Mutations in a minibinder against a MAPEG family protein

Target, a MAPEG family protein from Mycosphaerellaceae: MSSPTTPLPLPPYNYSYTSIPLAYGLSILPHAYGLTRLMLATRGQISNSMPRTNLEAWKSKLPTHLWNQLARARGAHLNSLEVFPLFAAAMVAGNVAGLDVKDLNGTAASFFLARGVYMVYYIGVRNEMMAMARTGLWAWSISIPIMALIRAGRKAAENSQ

Starting minibinder, 63 residues: MDLFGILVDLILAIYLAMFVFFTDDDDDTKEVKKIAKKLLKKVIKRLKKKLKKYLKKEKKRRR

In silico complex, binder last:
């Protein structure tokens, strides 16, 4: 199974495009967790035809702490879907403008880390004092694709001269 | 398989962490939480090794 040695230079592989579908998958995790917990708590007695009302319908039948946690998981999912297009645009624009592969790979890795931390924190926050730290984590997580878009825009403008 | 594997392992670790940190220890969920904790430890260890190796390779390439 081992290959012969290959003395060729190892150019950086561009993972930025592949990271886009992975980022979408990342955005689904809070939903997948919340659905799993709800199905366990209800023994699968949820509505697939009216998914919006499932969480509300079980509010009085679940422990308050669990219901609140599931509501936060839904919020984390929706927030992640809101940010995903920003990241996707940053990766596409960065590639079109010709940003360095290291920059694109680093941007993707940083985004995944920042969003992972944010969504876990989002689900776990229970008080208003911790909510200020959440805003900071949110700002960190969106600054990554925004700065990549700015770099792409600058390079595209330079290329057109 | 450098950064792709790192991102996949990170996704998996985040998902398992949700089960470990947010799931109650009652009869219905106890086994799921136990399995998730065991797997999370393995995934984090693997992720740390991959990240260290990736960063070391990137520094070498830029020289």
């Amino acid at each position: 199974m081992s290959s012969p040695t290959t003395p060729l230079p190892l150019p950086p592989y561009n993972y930025s495009y592949t990271s886009i579908p992975l980022a979408y998958g990342l955005s689904i995790l809070p939903h997948a967790y919340g659905l799993t917990r709800l199905m366990l708590a209800t023994r699968g007695q949820i509505s697939n035809s009216m998914p919006r009302t499932n969480l509300e319908a079980w509010k009085s039948k679940l422990p308050t702490h669990l219901w609140n946690q599931l509501a936060r998981a839904r919020g984390a999912h929706l927030n992640s879907l809101e940010v995903f297009p920003l990241f996707a645009a940053a990766m596409v624009a960065g590639n079109v403008a010709g940003l360095d592969v290291k920059d694109l790979n680093g941007t993707a890795a940083s985004f995944f880390l920042a969003r992972g931390v944010y969504m876990v924190y989002y689900i776990g926050v229970r008080n208003e004092m911790m909510a200020m730290a959440r805003t900071g984590l949110w700002a960190w997580s969106i600054s990554i694709p925004i700065m990549a878009l700015i770099r792409a825009g600058r390079k595209a403008a330079e290329n057109s001269q | 398989m450098d950064l792709f594997g790192i991102l996949v392992d990170l996704i998996l670790a985040i998902y398992l962490a949700m089960f470990v940190f947010f799931t109650d220890d009652d009869d219905d969920t106890k086994e799921v939480k136990k399995i998730a904790k065991k797997l999370l430890k393995k995934v984090i260890k693997r992720l740390k090794k991959k990240l260290k190796k990736y960063l070391k390779k990137e520094k070498k390439r830029r020289r």

The site was a largely helical, hydrophobic surface with polar ends. The binder's first helix lay along target L22, L29, Y33, F112, M119 and I123. The loop after it met target R37 and H65, while the end of the second helix reached target P12 and K102.

All structures and outcomes described here were computed, and none was measured. Each design was made from the best one so far, the incumbent, and compared with it.

The first design carried D24P, and its predicted binding was weaker. In the binder's loop, D24 had formed a salt bridge with target R37 and a hydrogen bond with target H65. Proline, with neither a charge nor a polar side chain, only grazed R37. Losing both interactions probably explained the decline, although proline's restricted backbone may have contributed.

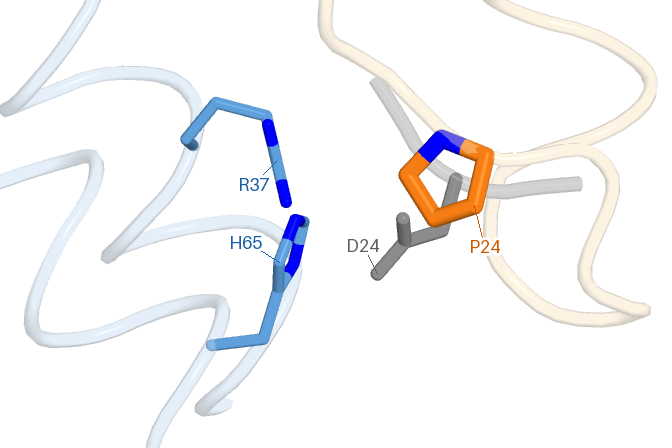
D24P beside target R37 and H65, with the old side chain in gray, the new one in orange and target residues in blue. Dashes in these pictures mark polar contacts in a single prediction; the description keeps to bonds found in a majority of the models.

E58V left predicted binding about the same and was not kept. The glutamate, on the binder's second helix, had made only marginal contact with target K102, and valine found no lasting partner. Binder R62 also stopped packing against K102, apparently at little cost.

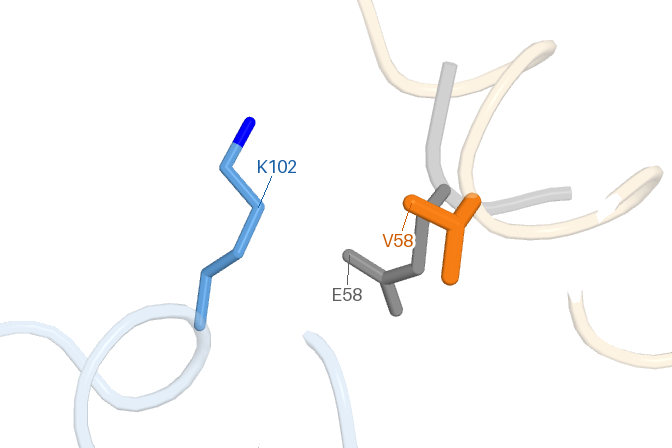
E58V shown with target K102.

With D24Q, predicted binding was weaker than for the starting design. Glutamine kept the hydrogen bond to target H65 and rested against that residue, but its neutral amide could not form the salt bridge with target R37. Together with the proline result, this suggested that the negative charge mattered at position 24, and that hydrogen bonding alone could not replace it.

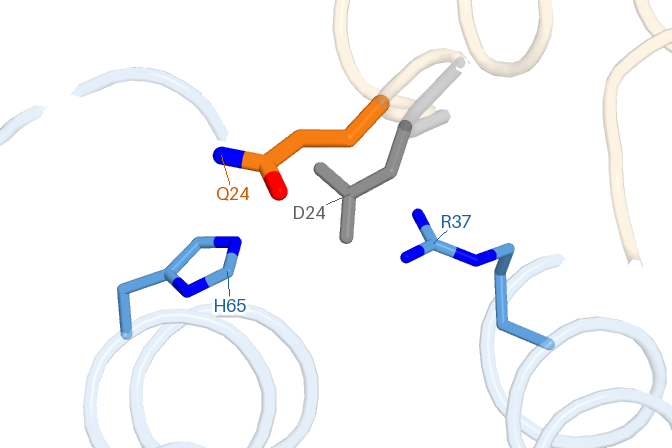
D24Q shown with target R37 and H65.

L7A+L10P made predicted binding much weaker. In the first helix, binder L7 had lain against target L22 and F112, and binder L10 against F112. The variant could not be placed reliably on the target, so its contacts were unknown. Alanine removes much of a leucine's hydrophobic surface, and proline tends to break a helix because it lacks a backbone amide hydrogen. Either could have been responsible.

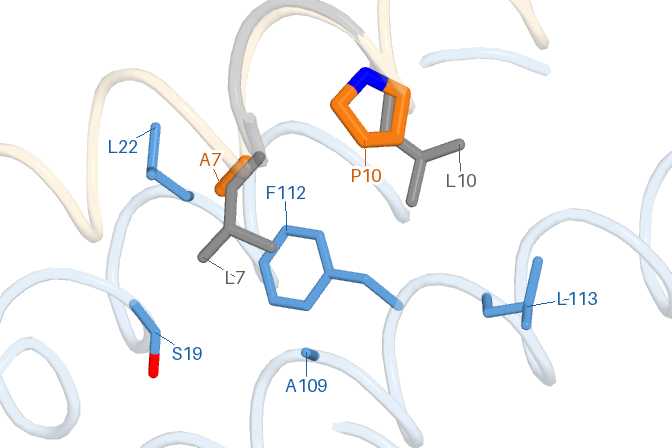
L7A+L10P laid onto the earlier design's pose, near target S19, L22, A109, F112 and L113.

The next design combined I14H+E58D, and predicted binding was far weaker, with no dependable binding arrangement. Binder I14 had occupied a nonpolar patch formed by target L29, G116 and M119, whereas E58 had only brushed target K102. Placing a polar imidazole in that patch seemed a likelier cause than shortening a peripheral acid, but the mutations were not tested separately.

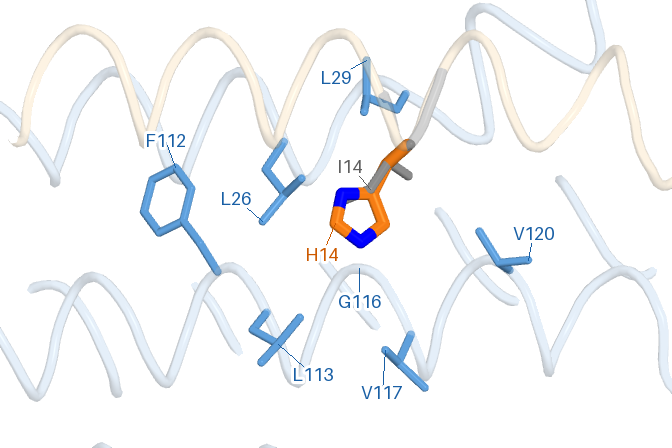
I14H among target residues including L29, F112, G116 and V120.

L10F gave stronger predicted binding. The binder's leucine had contacted only target F112, while phenylalanine kept that contact and extended to target L113 and G116. Binder I14 also gained contact with target V120. Glycine leaves a shallow hollow on a helix surface, and the larger, flat ring plausibly covered space near G116 that leucine had left open. This design became the incumbent.

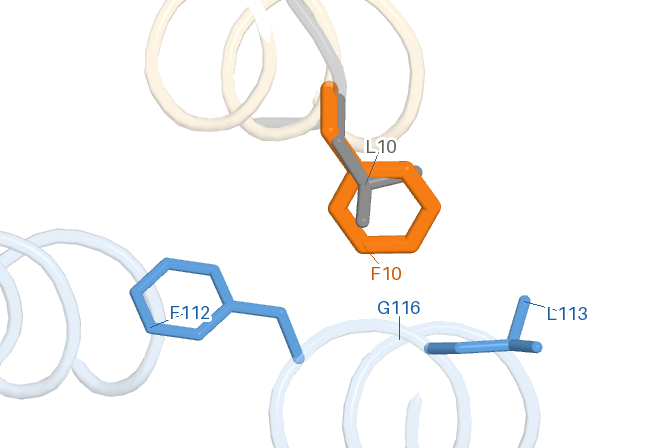
L10F shown with target F112, L113 and G116.

Adding M18W to the new incumbent left predicted binding much weaker. Binder M18 had been nestled among target L29, P30, Y33, M119 and I123, and the tryptophan variant had no trustworthy placement. Methionine is slender and can bend to fit its neighbours, so the broad, rigid indole was probably too large for this space despite being hydrophobic.

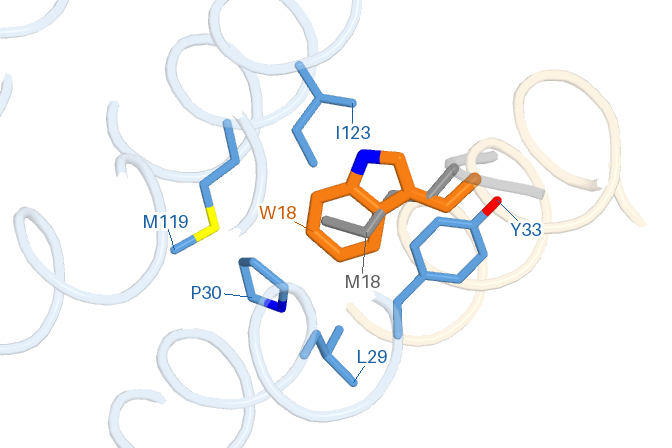
M18W among target L29, P30, Y33, M119 and I123.

For F4W, predicted binding was essentially unchanged. Tryptophan lay against target Y15, T18 and L22, just as phenylalanine had. This position appeared to have room for either aromatic side chain, but the extra ring reached no new partner, and the incumbent retained F4.

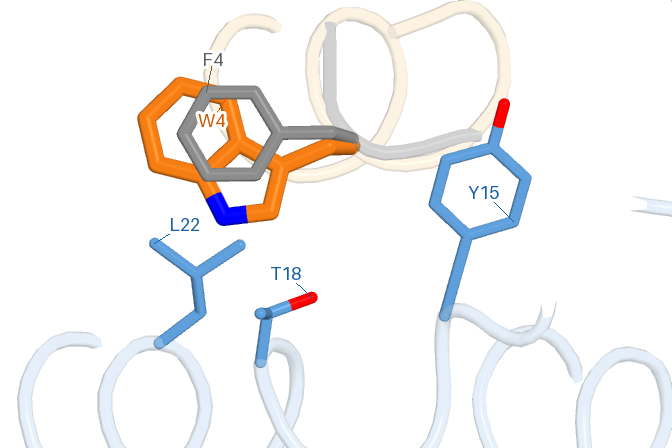
F4W shown with target Y15, T18 and L22.

L3D resulted in far weaker predicted binding. Binder L3 had rested against target Y15 and N105, and with aspartate the binder's position became uncertain. A short, charged side chain is a poor substitute for leucine against an aromatic ring, and the cost of stripping water from its carboxylate may have added to the loss.

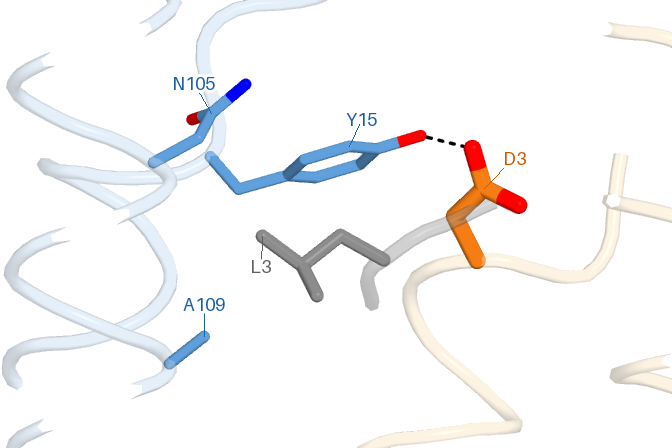
L3D shown with target Y15, N105 and A109.

The pair T23D+R61L weakened predicted binding. Binder T23 had hydrogen bonded to target Y33 through both backbone and side chain and had leaned on target R37, whereas aspartate only skimmed target R126. Binder R61 had hydrogen bonded to the backbone of target L10 and contacted target P12, and leucine held neither interaction.

Elsewhere, binder I14 and M18 lost contact with target M119, and binder F22 lost its backbone hydrogen bond to target Y33. A new hydrogen bond from binder Y15 to target T36 and a contact between binder T29 and target R37 evidently did not compensate. The pattern suggested a shift in how the first helix was seated, though neither mutation could be singled out.

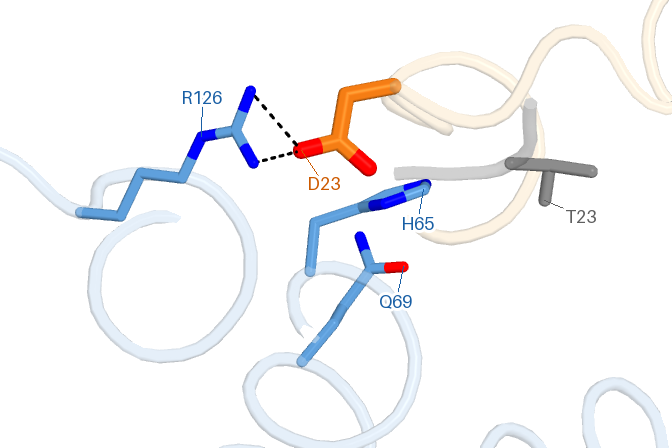
T23D with the old binder laid onto the new pose, near target H65, Q69 and R126.

After Y15F in the binder, predicted binding was weaker. Phenylalanine touched the same target residues as tyrosine, L29, A32 and Y33, while binder I14 lost contact with target M119. The contacts did not fully explain the result, since the missing hydroxyl had no hydrogen bond to the target in the incumbent. Its bond to target T36 in the preceding design did suggest a possible role.

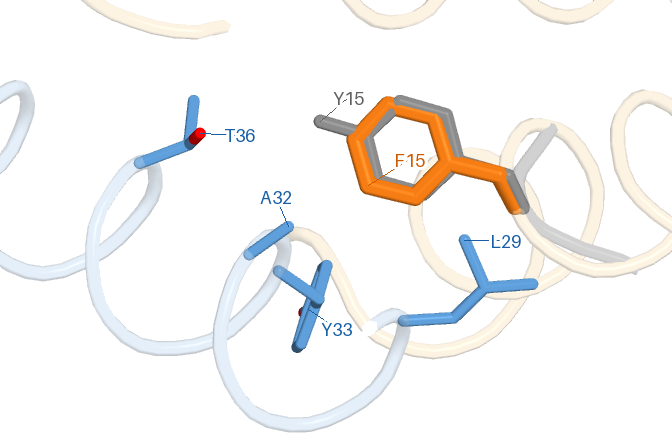
Binder Y15F shown with target L29, A32, Y33 and T36.

R62D+R63Q strengthened predicted binding. Binder R62 had been in slight contact with target K102, placing two positive charges near each other, and aspartate formed a salt bridge with that lysine. Position 63 had no persistent target contact as either arginine or glutamine. The new charge pair was the most direct explanation, although a contribution from removing the terminal arginine could not be excluded. Both mutations joined L10F in the incumbent.

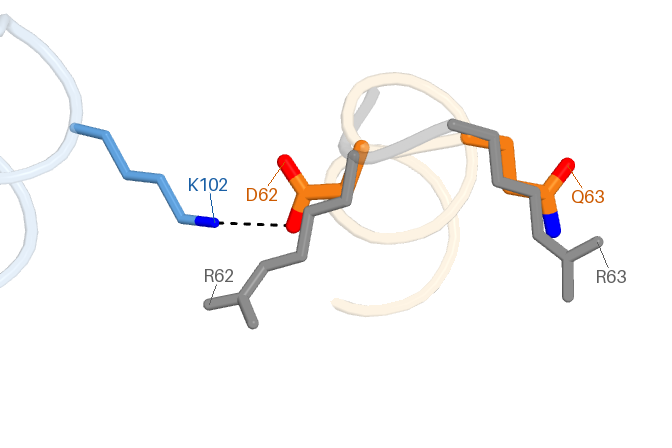
R62D+R63Q shown with target K102.

E58V was tried again in this background and made no appreciable difference to predicted binding. Glutamate had just reached target P12, and valine just reached target K102. Neither formed a substantial interaction, consistent with a position at the edge of the interface, and E58 stayed.

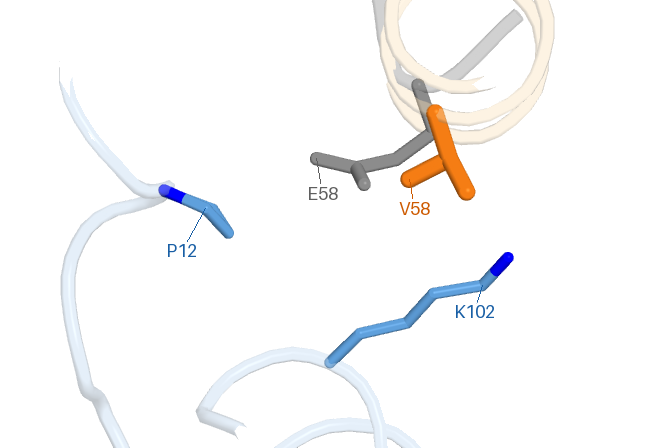
E58V shown with target P12 and K102.

With R61Y, predicted binding stayed level with the incumbent. Arginine had donated a hydrogen bond to the backbone of target L10 and touched target P12. Tyrosine gave up the bond and lay along target L10, P11 and P12. Aromatic rings often sit well against prolines, so the added packing may have offset the lost polar contact. The mutation was not carried forward.

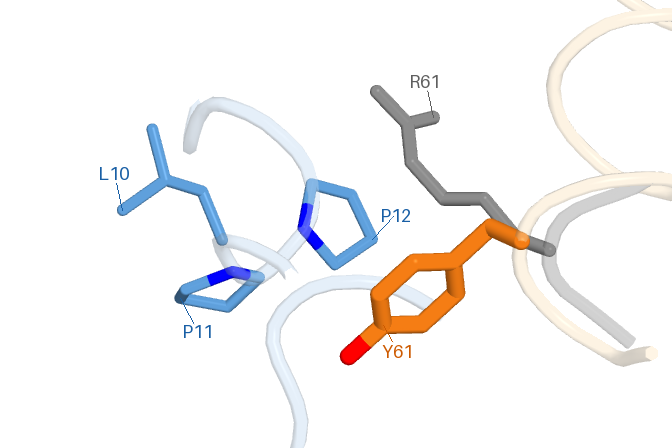
R61Y beside target L10, P11 and P12.

M18K+F22Y produced much weaker predicted binding, and no reliable complex emerged. Lysine introduced a charge where binder M18 had sat in the hydrophobic pocket around target L29, M119 and I123. Tyrosine added a hydroxyl to a ring already surrounded by target Y33, Q69, V120, I123 and G124. Burying an unpaired charge was a plausible cause, but crowding at position 22 could also have contributed.

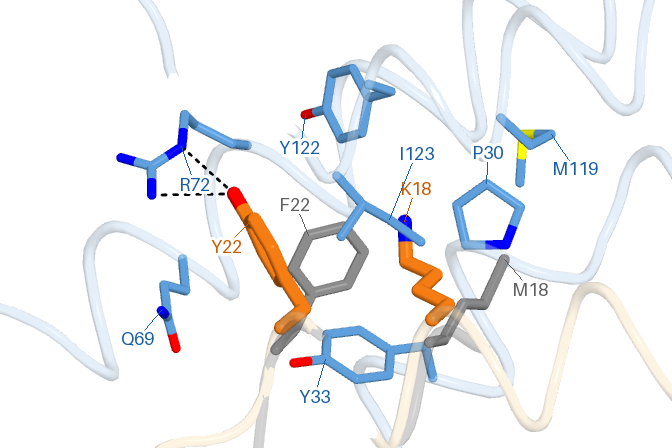
M18K+F22Y among target residues including P30, Y33, Q69, M119 and I123.

At the binder's N terminus, D2F+L3W left predicted binding far weaker. D2 had made a backbone hydrogen bond to target Y15, which phenylalanine scarcely touched. Tryptophan kept the leucine's contacts with target Y15 and N105 and added A108 and A109, while binder L7 gained target S19. However, binder F4 lost target Y15, binder I14 lost target M119, and the distant salt bridge between binder D24 and target R37 disappeared. Extra bulk at one end may have displaced the whole helix, so that local gains came with losses along its length.

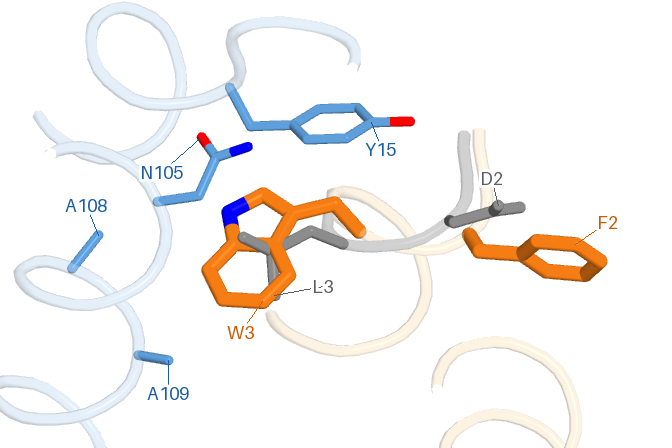
D2F+L3W shown with target Y15, N105, A108 and A109.

For F19M+F22L, predicted binding was stronger. Methionine preserved the contacts of binder F19 with target Y33 and T36. Leucine retained the backbone hydrogen bonds to target Y33, R37 and Q69 and still nestled against Y33, V120 and I123, though it no longer packed against Q69 or G124. Meanwhile, binder Y15 gained a hydrogen bond to target T36, and binder M18 reached target V120. Replacing two rigid rings with smaller, more adaptable side chains may have let this end of the helix settle closer. Their separate effects were unknown, and both entered the incumbent.

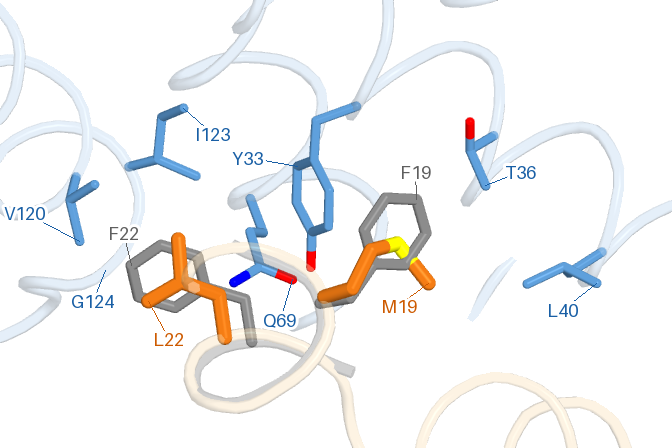
F19M+F22L among target residues including Y33, T36, Q69, V120 and I123.

The binder mutations I14F+L22F made predicted binding much weaker. F14 contacted the same target residues as isoleucine, L29, G116, M119 and V120. The restored F22 regained target G124 but lost the backbone hydrogen bond to target R37. Binder F10 also parted from target L113, and binder M18 from target M119 and V120. Because earlier incumbents had accommodated F22, the ring at position 14 may have been propping its neighbours away from the surface, although no design isolated it.

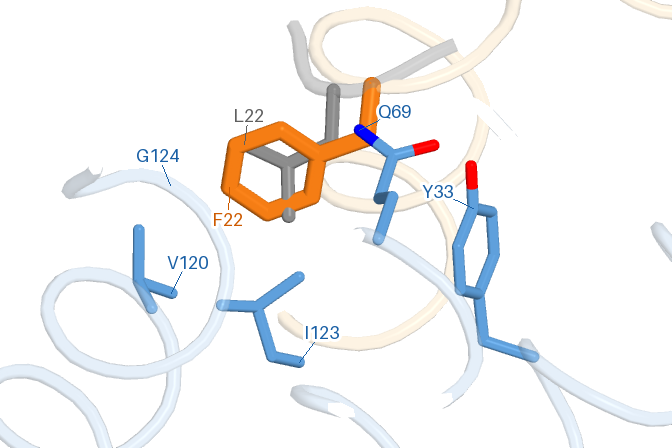
Binder L22F shown with target Y33, Q69, V120, I123 and G124.

R61Y, repeated on the current incumbent, left predicted binding about where it was. Here arginine had hydrogen bonded to the backbones of target L10 and P11 and rested on P12, and tyrosine instead packed along that same stretch. The exchange again appeared even, and R61 was retained.

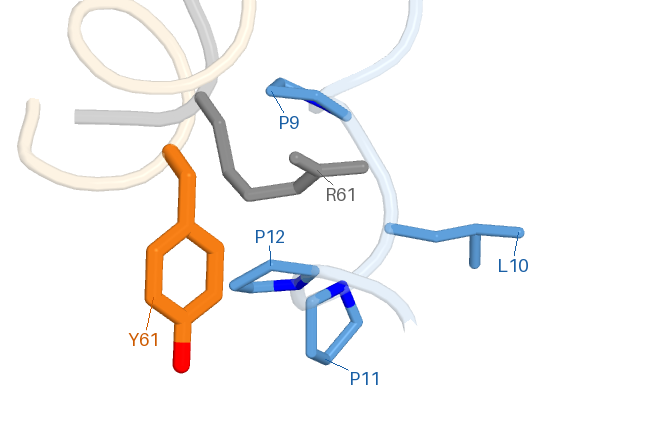
R61Y beside target P9, L10, P11 and P12.

The best design overall carried L10F+F19M+F22L+R62D+R63Q. Its predicted binding was far stronger than that of the starting design, and its interface was modelled with confidence.

Final sequence: MDLFGILVDFILAIYLAMMVFLTDDDDDTKEVKKIAKKLLKKVIKRLKKKLKKYLKKEKKRDQ

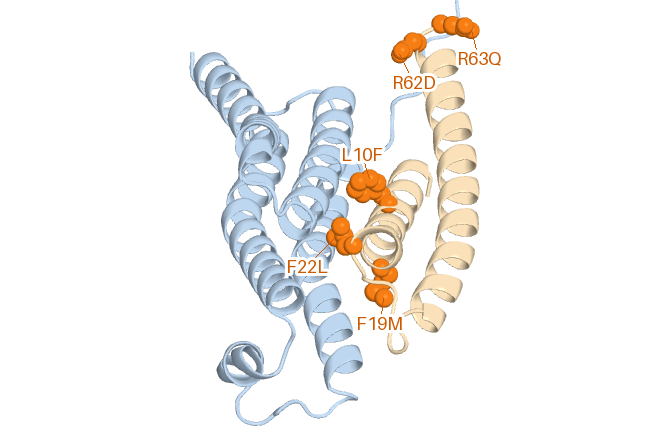
The whole final complex, with the target in pale blue, the binder in pale orange and side chains that differ from the start as orange spheres.

Overall, the predictions favored a continuous hydrophobic face on the binder's first helix, formed by L3, F4, L7, V8, F10, I11, I14, Y15, M18, M19 and L22, with size matched to each position. Phenylalanine was preferred to leucine at position 10, opposite target F112, L113 and G116, and position 4 accepted phenylalanine or tryptophan. Tyrosine was preferred to phenylalanine at position 15, within reach of target T36. Medium-sized nonpolar side chains fared best at positions 3, 14 and 18 and, as a pair, at 19 and 22.

At the ends of that face, the predictions favored acids opposite the target's basic residues, with binder D24 facing target R37 and binder D62 facing target K102. Binder T23 supplied hydrogen bonds to target Y33, position 61 took arginine or tyrosine about equally, and position 58 appeared to matter little. The changes to avoid were loss of the charge at position 24, aspartate at position 3 and tryptophan at position 18. Paired mutations also argued, less directly, against proline within the first helix, polar or charged side chains at positions 14 and 18, and large aromatic rings at positions 2, 3 and 14.